Client: What surface does this antibody Fv cover on its target, a helix-turn-helix protein from Carnobacteriaceae?

The target is: MFSEKLKDLRKRTKKNQEEVANDLGLTRSNYSHFENGRNQPDNETLVKLANYYNVTTDYLLGHDVPDWATQEDIIDLEEMLNSNVNMAYGGENLTEEEKQRVKDVLTGIFWEKIKDRKK

The starting Fv is: VH: EVQLVQSGAEVKKPGESLKISCKGSGYDTDLTYIGWVRQMPGKGLEWMGIIFIALSLIRYSPSFQGQVTISADKSITTAYLQWSSLKASDTAMYYCARRSAFGRDRFEYWGQGTLVTVSS VL: DIVMTQTPLSSPVTLGQPASISCRSSQSVVYRYGRRRLSWLQQRPGQPPRLLIYKGSNRASGVPDRFSGSGAGTDFTLKISRVEAEDVGVYYCMQDLNNLVTFGGGTKVEIK

In silico complex, binder last:
């Protein structure tokens, strides 16, 4: 899944593995191992890959986000979710279960509204 | 166009209740925050709290927790600030401000202010 | 709470000369991926606050380019390259990380 997404993203750039590795400051062998599933990148390298391909780390890790979403969209959603779970409904603090329900509802609303704005 | 229109000035006595409003137009309430700001005479700005209108989720500044009630009526795009028992120290100008939840948005829209005077 | 410390408290300026206002936060107001949750407001006498700068350096709609913001981490600056009479008022920095907003104490800009 991660490796397949990397391969697809690279093919969209029309670069070979060596070119991408050079752009990222990696050896071709290290980059190749990410694409074939032999190695997992550390967090720093994962961020570099996401930035290079202009996607989010969540997209690379196979999280369920729209393929048209930008990195800015995902960061906006994350910031909104984190901010809202520290709020209260009707003056009472949210339980952990309520926090998750708020996250799920807001995630759905967010993607619906962002998709409408991009039309 | 986005507009925030606040209710009119109030002259009250200590111990009376009060509810002031901030009515919005020209925006989608589903992903809208409304914040309340106090400005005491001759003083700077103080954050009171914020409401996410769609779910009525509220966060108060610690200084104002338990001192006021923030609420909203989504059906008429209106946020409220309410005191159950006013004090003379509540005399101030009160502003509302709107932000979208989209992260790139900012508190770009401000109400005209509501002057509240509490005196014997 | 994140404390916002603003200097100077008062900035009397000759027309056409620059002004510089500093804002320091007690902890970082930068979210993930370098997102600065810092804004600058202008409050002209008798008026509500007006957004000038958001995300540290982005000018709000209709704000002249003589206003600029810069900074990172905990140290931020608002500059007015050439102060005009309409710039008289009080300027506030504002952080809005995690929907718990705090303001600087304000800087009064006035013409001397």
């Amino acid at each position: 899944m991660f490796s397949e997404k990397l391969k697809d993203l690279r093919k969209r750039t029309k670069k070979n593995q060596e070119e991408v590795a050079n752009d990222l400051g990696l050896t071709r062998s290290n980059y190749s191992h990410f694409e074939n599933g032999r190695n997992q990148p550390d967090n720093e390298t994962l961020v570099k890959l996401a930035n290079y391909y202009n996607v989010t780390t969540d997209y690379l890790l196979g999280h369920d986000v729209p393929d048209w979403a930008t990195q800015e969209d995902i960061i906006d959603l994350e910031e909104m979710l984190n901010s809202n779970v520290n709020m209260a409904y009707g003056g009472e603090n949210l339980t952990e279960e309520e926090k998750q329900r708020v996250k799920d509802v807001l995630t759905g609303i967010f993607w619906e509204k962002i998709k409408d704005r991009k039309k | 166009e986005v507009q925030l229109v606040q209710s009119g000035a109030e002259v009250k006595k200590p111990g009376e209740s009060l509810k002031i409003s901030c009515k919005g137009s020209g925006y989608d309430t589903d992903l809208t925050y409304i914040g309340w700001v106090r400005q005491m005479p001759g003083k700077g700005l103080e954050w009171m709290g914020i409401i996410f209108i769609a779910l009525s989720l509220i966060r108060y500044s610690p200084s104002f927790q338990g001192q006021v009630t923030i609420s909203a009526d989504k059906s008429i795009t209106t946020a409220y600030l309410q005191w159950s028992s006013l004090k003379a120290s509540d005399t101030a100008m009160y502003y509302c401000a709107r932000r979208s939840a989209f992260g790139r948005d900012r508190f770009e829209y401000w109400g005209q202010g509501t002057l509240v005077t509490v005196s014997s | 709470d994140i404390v916002m410390t603003q200097t100077p408290l008062s900035s009397p300026v000759t027309l056409g000369q620059p002004a510089s206002i500093s804002c320091r936060s007690s902890q970082s107001v930068v979210y993930r991926y370098g997102r600065r949750r810092l804004s600058w407001l202008q409050q002209r006498p008798g008026q509500p606050p007006r957004l000038l700068i958001y995300k540290g350096s982005n000018r709000a709609s209709g704000v002249p380019d003589r206003f600029s913001g810069s900074g990172a981490g905990t140290d931020f600056t608002l500059k007015i390259s050439r102060v005009e009479a309409e710039d008289v008022g009080v300027y506030y920095c504002m952080q809005d990380l995690n929907n718990l907003v705090t303001f600087g104490g304000g800087t009064k800009v006035e013409i001397k």

Consultant: It covers an acidic helical stretch from E72 to E79, a loop around M87, and a helix with hydrophobic L106 and F110 followed by basic K113 and R117. Every structure and outcome here is computed, not measured. Numbering is sequential along each chain, and residues without a heavy-chain or light-chain label are the target's. Each candidate builds on the template, the best design so far.

Client: What does light-chain Y31R do?

Consultant: Predicted affinity falls. The CDR-L1 tyrosine rests against I75 and E79 and hydrogen-bonds to N82. Arginine might seem suited to this acidic area, but the candidate cannot be placed reliably, so its contacts are unknown.

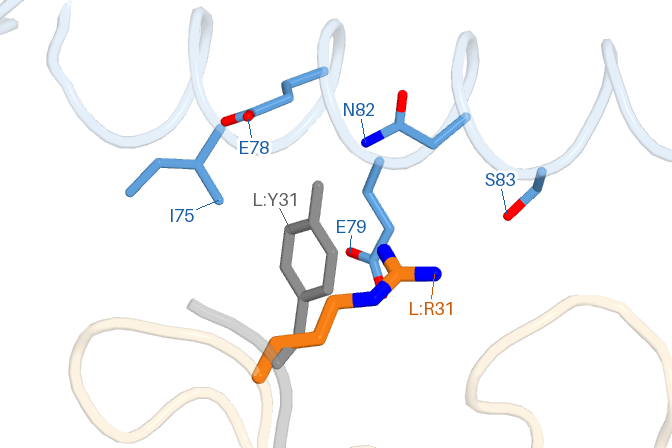
Light-chain Y31R, overlaid on the template's pose near I75, E79 and N82, with the old side chain gray, the new orange and target residues blue. The close-ups each come from a single predicted structure, whose polar contacts are dashed; the discussion ignores those that don't recur across predictions.

Client: And heavy-chain Y33D/S56T with light-chain R32N?

Consultant: Predicted affinity falls here too. Aspartate loses the tyrosine's hydrogen bond to N84, asparagine loses the arginine's salt bridge to E78, and threonine finds no lasting contact. Any of these could contribute.

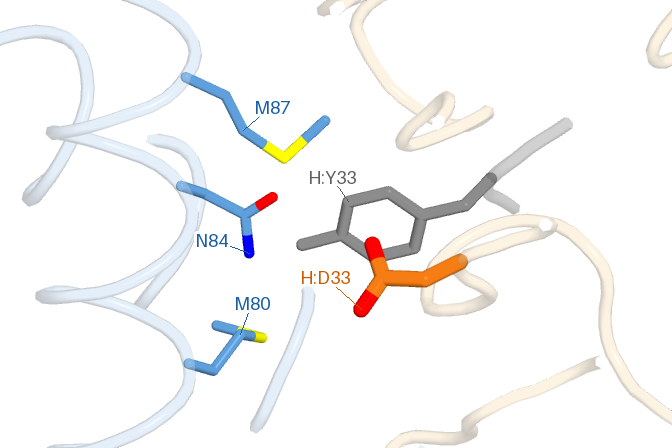
Heavy-chain Y33D beside M80, N84 and M87.

Client: How about heavy-chain L57T?

Consultant: Predicted affinity rises, and this becomes the template. In CDR-H2, leucine touches N84, M87, Y89 and L94; the smaller threonine lies against A88 and Y89. Heavy-chain F52 and light-chain N99 now reach M87, so the gain may reflect resettling around the loop.

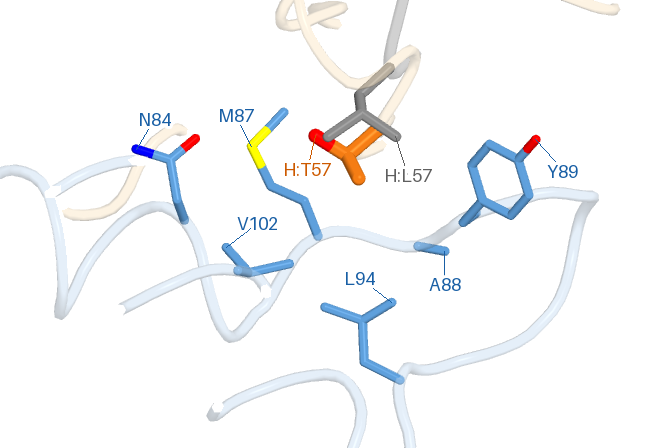
Heavy-chain L57T among N84, M87, A88 and Y89.

Client: Light-chain R32S?

Consultant: Predicted affinity falls. The template's arginine pairs with E78 and lies against N54 and V55. Serine holds none of them, probably because it is short and uncharged.

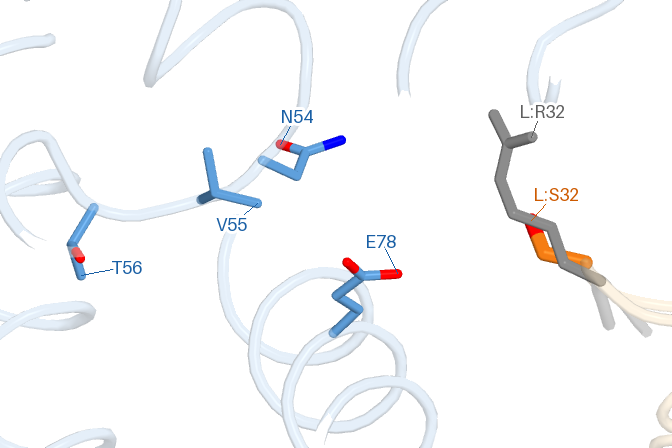
Light-chain R32S near N54, V55 and E78.

Client: What happens with light-chain R35Y?

Consultant: There is a fall in predicted affinity. This CDR-L1 arginine forms salt bridges with E72, D76 and E79, whereas tyrosine keeps only the contact with I75. That acidic cluster appears to want a positive charge.

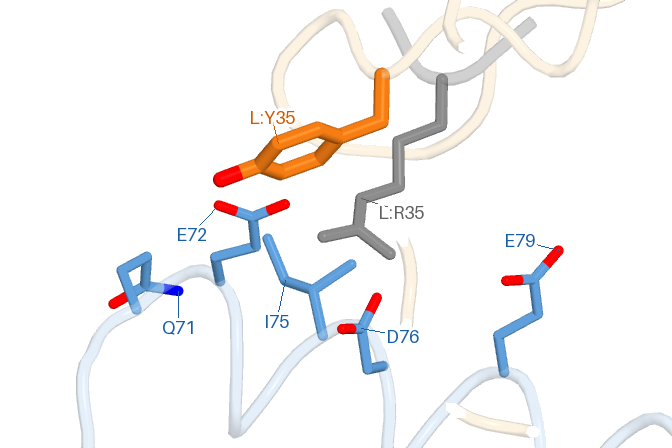
Light-chain R35Y with E72, I75, D76 and E79.

Client: Heavy-chain F102Y with light-chain Y33N/N98L?

Consultant: Predicted affinity holds about level, so the template stays. The new CDR-H3 tyrosine adds contacts with F110 and K113 and a hydrogen bond to R117. Asparagine bonds to E72, and the CDR-L3 leucine meets N82 and S83. Light-chain N99 loses M87, however, and the added contacts bring no clear net gain.

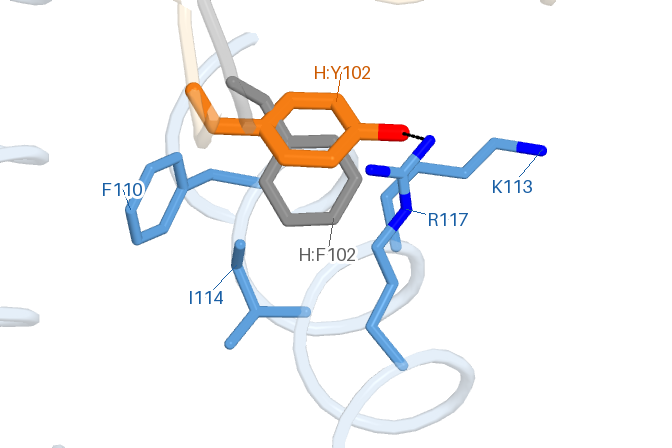
Heavy-chain F102Y beside F110, K113, I114 and R117.

Client: What about heavy-chain F102W with light-chain R32M/Y33M?

Consultant: This candidate's predicted affinity falls. Tryptophan keeps I114 and R117 and adds K113, while the methionines touch E78 and I75. Losing the E78 salt bridge is a plausible cause, though it is not isolated here.

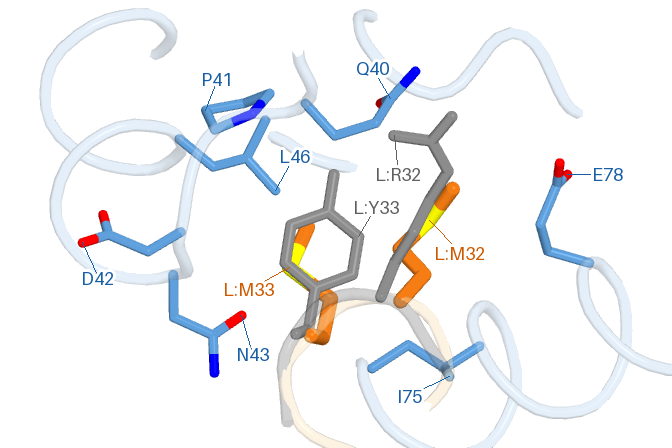
Light-chain R32M/Y33M near I75 and E78, with the template overlaid on the new pose.

Client: And heavy-chain D28Q/L31D/G103E with light-chain R32Q?

Consultant: Predicted affinity falls. The glutamines give up salt bridges to K113 and E78. In CDR-H1, aspartate loses the leucine's hydrophobic contacts with M80, I109 and F110, and the new CDR-H3 glutamate sits near E79, where repulsion is likely.

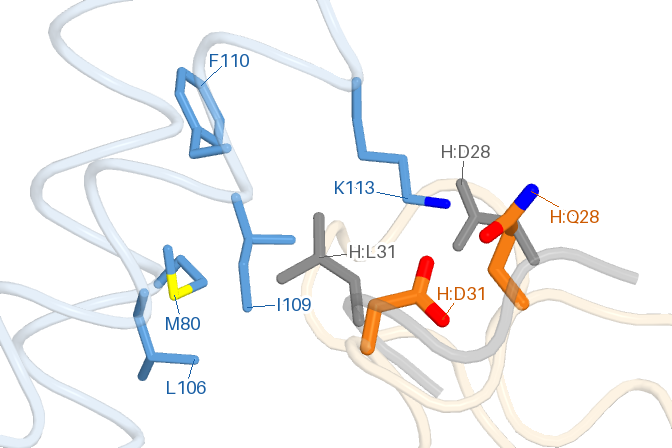
Heavy-chain D28Q/L31D near M80, I109, F110 and K113.

Client: How does light-chain Y31D fare?

Consultant: Predicted affinity falls sharply, and no reliable pose emerges. The tyrosine's contacts are with E79 and N82. Since both charges do worse, the ring and its hydroxyl probably matter, and nearby acids may also repel aspartate.

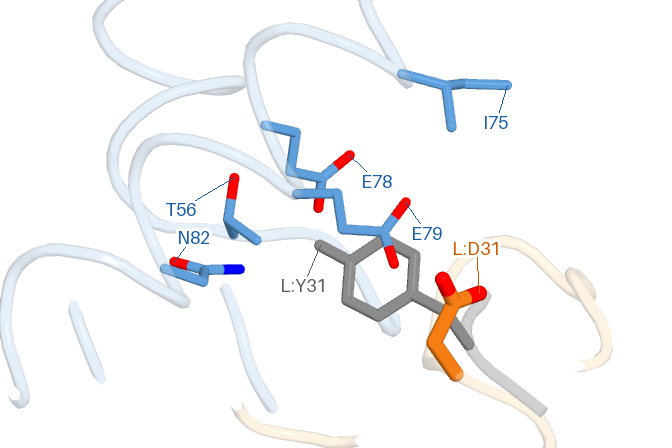
Light-chain Y31D, overlaid on the template's pose near E78, E79 and N82.

Client: Heavy-chain Y33S/L55F with light-chain R32N?

Consultant: Together they make predicted affinity fall. Phenylalanine adds V105 to the leucine's V102 and L106. Serine still bonds to N84 but lacks the ring's packing there and on M87, and asparagine only grazes E78. The losses seem to outweigh the added hydrophobic contact.

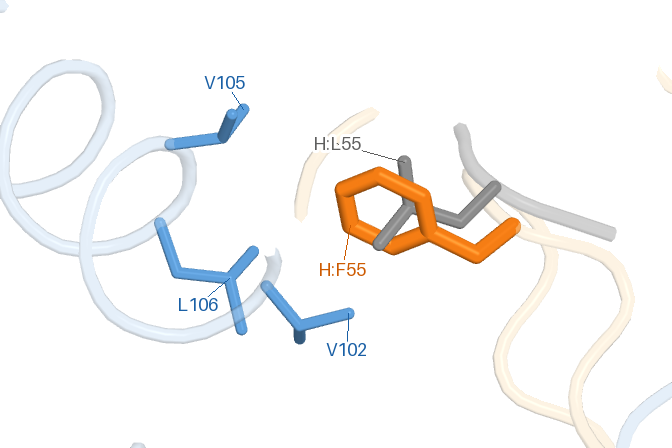
Heavy-chain L55F beside V102, V105 and L106.

Client: What does heavy-chain I58L do?

Consultant: Predicted affinity falls. Both residues make the same backbone-to-backbone hydrogen bond with A88. M87 trades light-chain N99 for heavy-chain T57, but the contacts do not clearly explain the result.

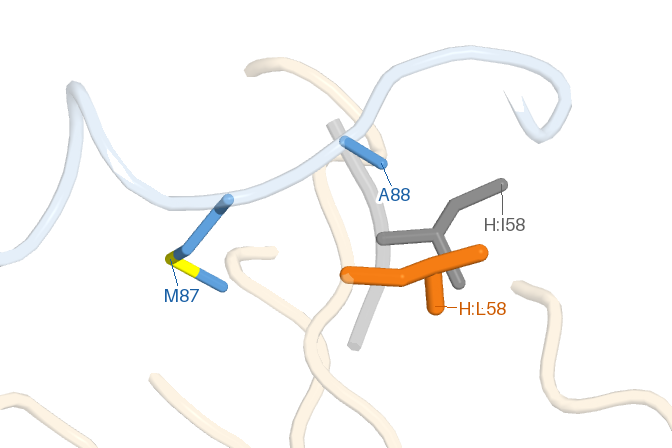
Heavy-chain I58L next to M87 and A88.

Client: Heavy-chain F102Y with light-chain R32Q/R36K/N98L?

Consultant: Predicted affinity rises, and all four substitutions enter the template. Tyrosine adds F110 to the contacts with I114 and R117, and leucine settles against N82 and S83, where asparagine only brushed S83. Glutamine gives up the E78 salt bridge, while lysine, like its predecessor, makes no stable contact. The added packing may help, but no single substitution can take the credit.

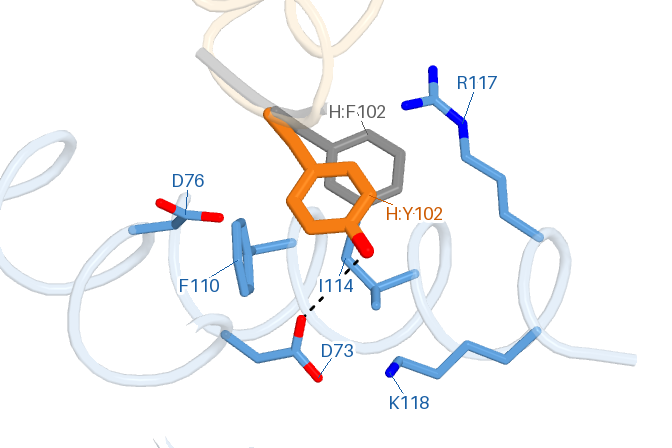
Heavy-chain F102Y near F110, I114 and R117, with the previous template overlaid on the new pose.

Client: And heavy-chain T29S/T57L/Y102F with light-chain L98N?

Consultant: The result is a large fall in predicted affinity. Phenylalanine loses F110, and asparagine lets go of N82 and S83. Leucine trades A88 for N84 and M87, and heavy-chain position 29 stays off the target. Undoing two recently adopted substitutions may be the cost.

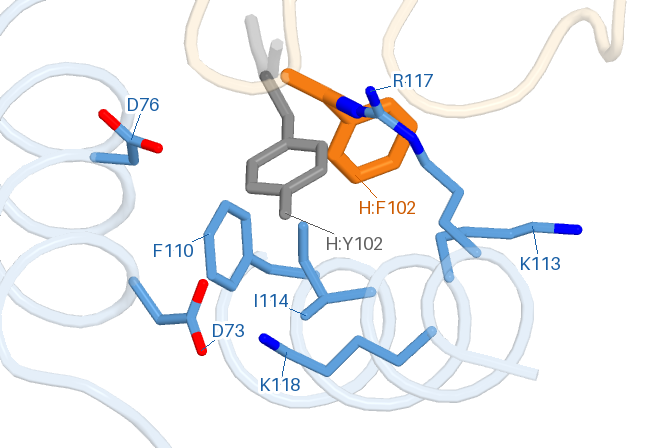
Heavy-chain Y102F among F110, K113, I114 and R117.

Client: How about heavy-chain I53P/T57L with light-chain Y33N?

Consultant: Predicted affinity rises, making this the template. Leucine exchanges A88 and Y89 for N84, M87 and L94. Asparagine keeps I75 and hydrogen-bonds to E79 instead of E78. Proline, like the isoleucine, has no stable target contact but might shape CDR-H2. Since threonine earlier beat leucine on its own, leucine's value may depend on its neighbours, or the other substitutions may carry it.

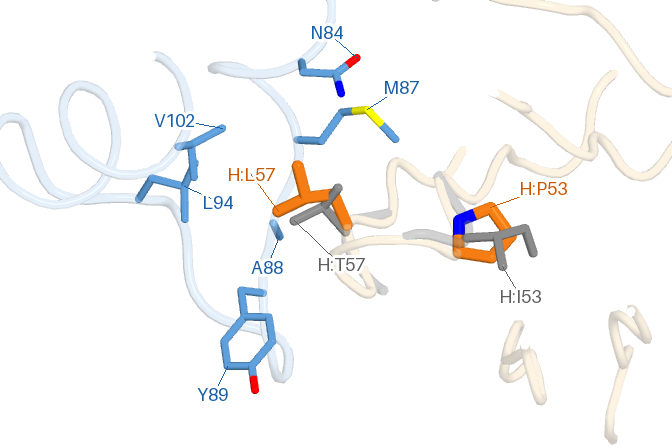
Heavy-chain I53P/T57L with N84, M87, Y89 and L94.

Client: Heavy-chain Y102F with light-chain Q32R/L98N?

Consultant: Predicted affinity falls steeply. Arginine restores the E78 salt bridge and phenylalanine touches the same residues as tyrosine, but asparagine loses the packing on N82 and S83. Both candidates that remove heavy-chain Y102 and light-chain L98 together suffer badly, suggesting that at least one of them matters.

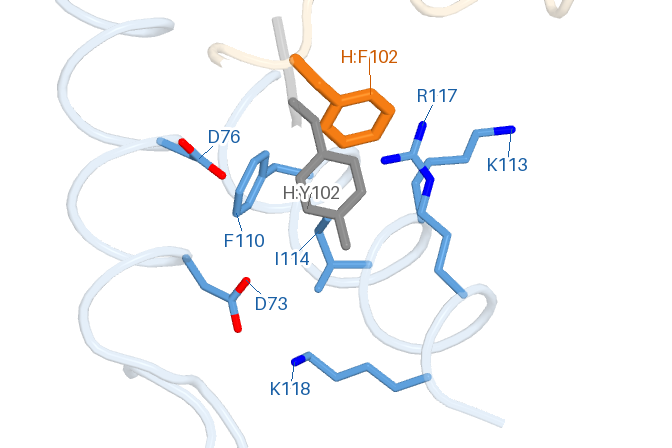
Heavy-chain Y102F near D76, F110, I114 and R117.

Client: What about heavy-chain D30Y/L31I/Y33R/G103A?

Consultant: Predicted affinity falls a long way. The substitutions replace a salt-bridge partner of K113, the leucine against M80, I109 and F110, the tyrosine bonded to N84, and a glycine near D76. Without a trustworthy pose, the cause cannot be narrowed down.

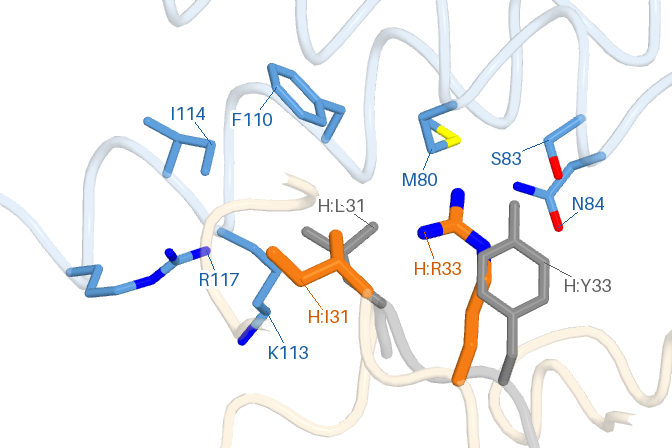
Heavy-chain L31I/Y33R with M80, N84, F110 and K113.

Client: And heavy-chain L57F/R59Y with light-chain N99D?

Consultant: Again predicted affinity falls sharply. Aspartate gains hydrogen bonds to S83 and N86, but tyrosine loses the arginine's bond to the N86 backbone. Phenylalanine leaves L94 for A88 and V102, and heavy-chain I58 loses its backbone bond to A88. The two rings may disturb the fit along the loop.

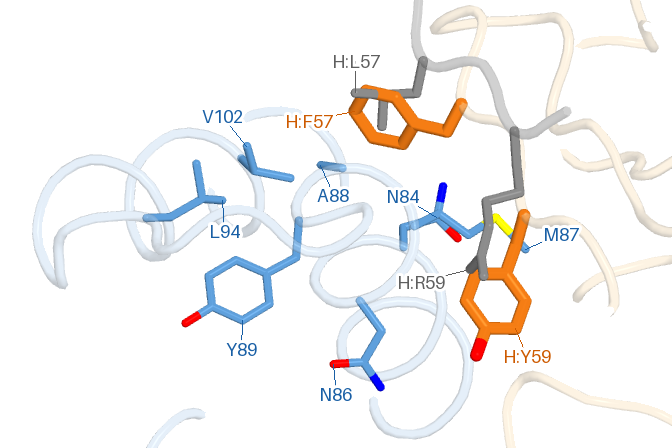
Heavy-chain L57F/R59Y beside N86, M87, A88 and L94.

Client: Which design is best overall?

Consultant: The one carrying heavy-chain I53P/F102Y and light-chain R32Q/Y33N/R36K/N98L. Its predicted affinity is far above that of the starting Fv, and its interface is modelled with moderate confidence.

Its sequence is: VH: EVQLVQSGAEVKKPGESLKISCKGSGYDTDLTYIGWVRQMPGKGLEWMGIIFPALSLIRYSPSFQGQVTISADKSITTAYLQWSSLKASDTAMYYCARRSAYGRDRFEYWGQGTLVTVSS VL: DIVMTQTPLSSPVTLGQPASISCRSSQSVVYQNGRKRLSWLQQRPGQPPRLLIYKGSNRASGVPDRFSGSGAGTDFTLKISRVEAEDVGVYYCMQDLLNLVTFGGGTKVEIK

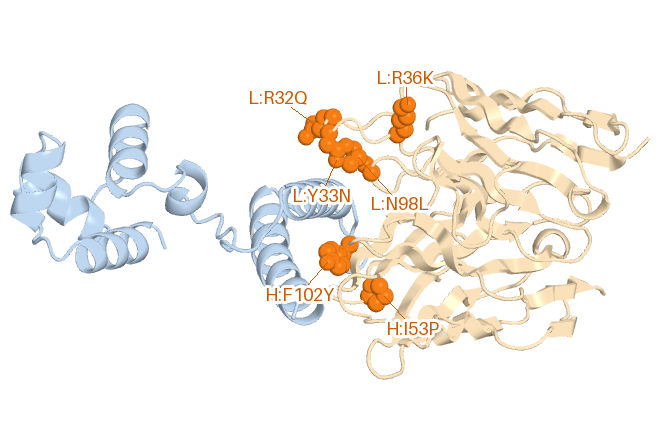
The final complex, with the target pale blue, the binder pale orange and side chains that differ from the start as orange spheres.

Client: So what does this target want from a binder?

Consultant: Along the acidic helix, the predictions favor arginine at light-chain 35 and tyrosine at light-chain 31, with light-chain R37 also pairing with E79. Light-chain 32 prefers arginine to serine, though glutamine serves in the best combination.

On the helix bearing K113, they favor keeping heavy-chain D28 and D30 for charge pairing, and heavy-chain L31, F52 and L55 for hydrophobic contact. Heavy-chain Y102, against F110, I114 and R117, and light-chain L98, against N82 and S83, are supported only as a pair.

Around the loop, they favor heavy-chain Y33 bonded to N84, leucine or threonine at heavy-chain 57, and heavy-chain I58 and R59 bonded to the target's backbone.

They argue against a charge at light-chain 31 and, less certainly because the substitutions come in groups, against acids facing E79 or the hydrophobic patch, replacing heavy-chain Y33, and aromatic rings at heavy-chain 57 and 59.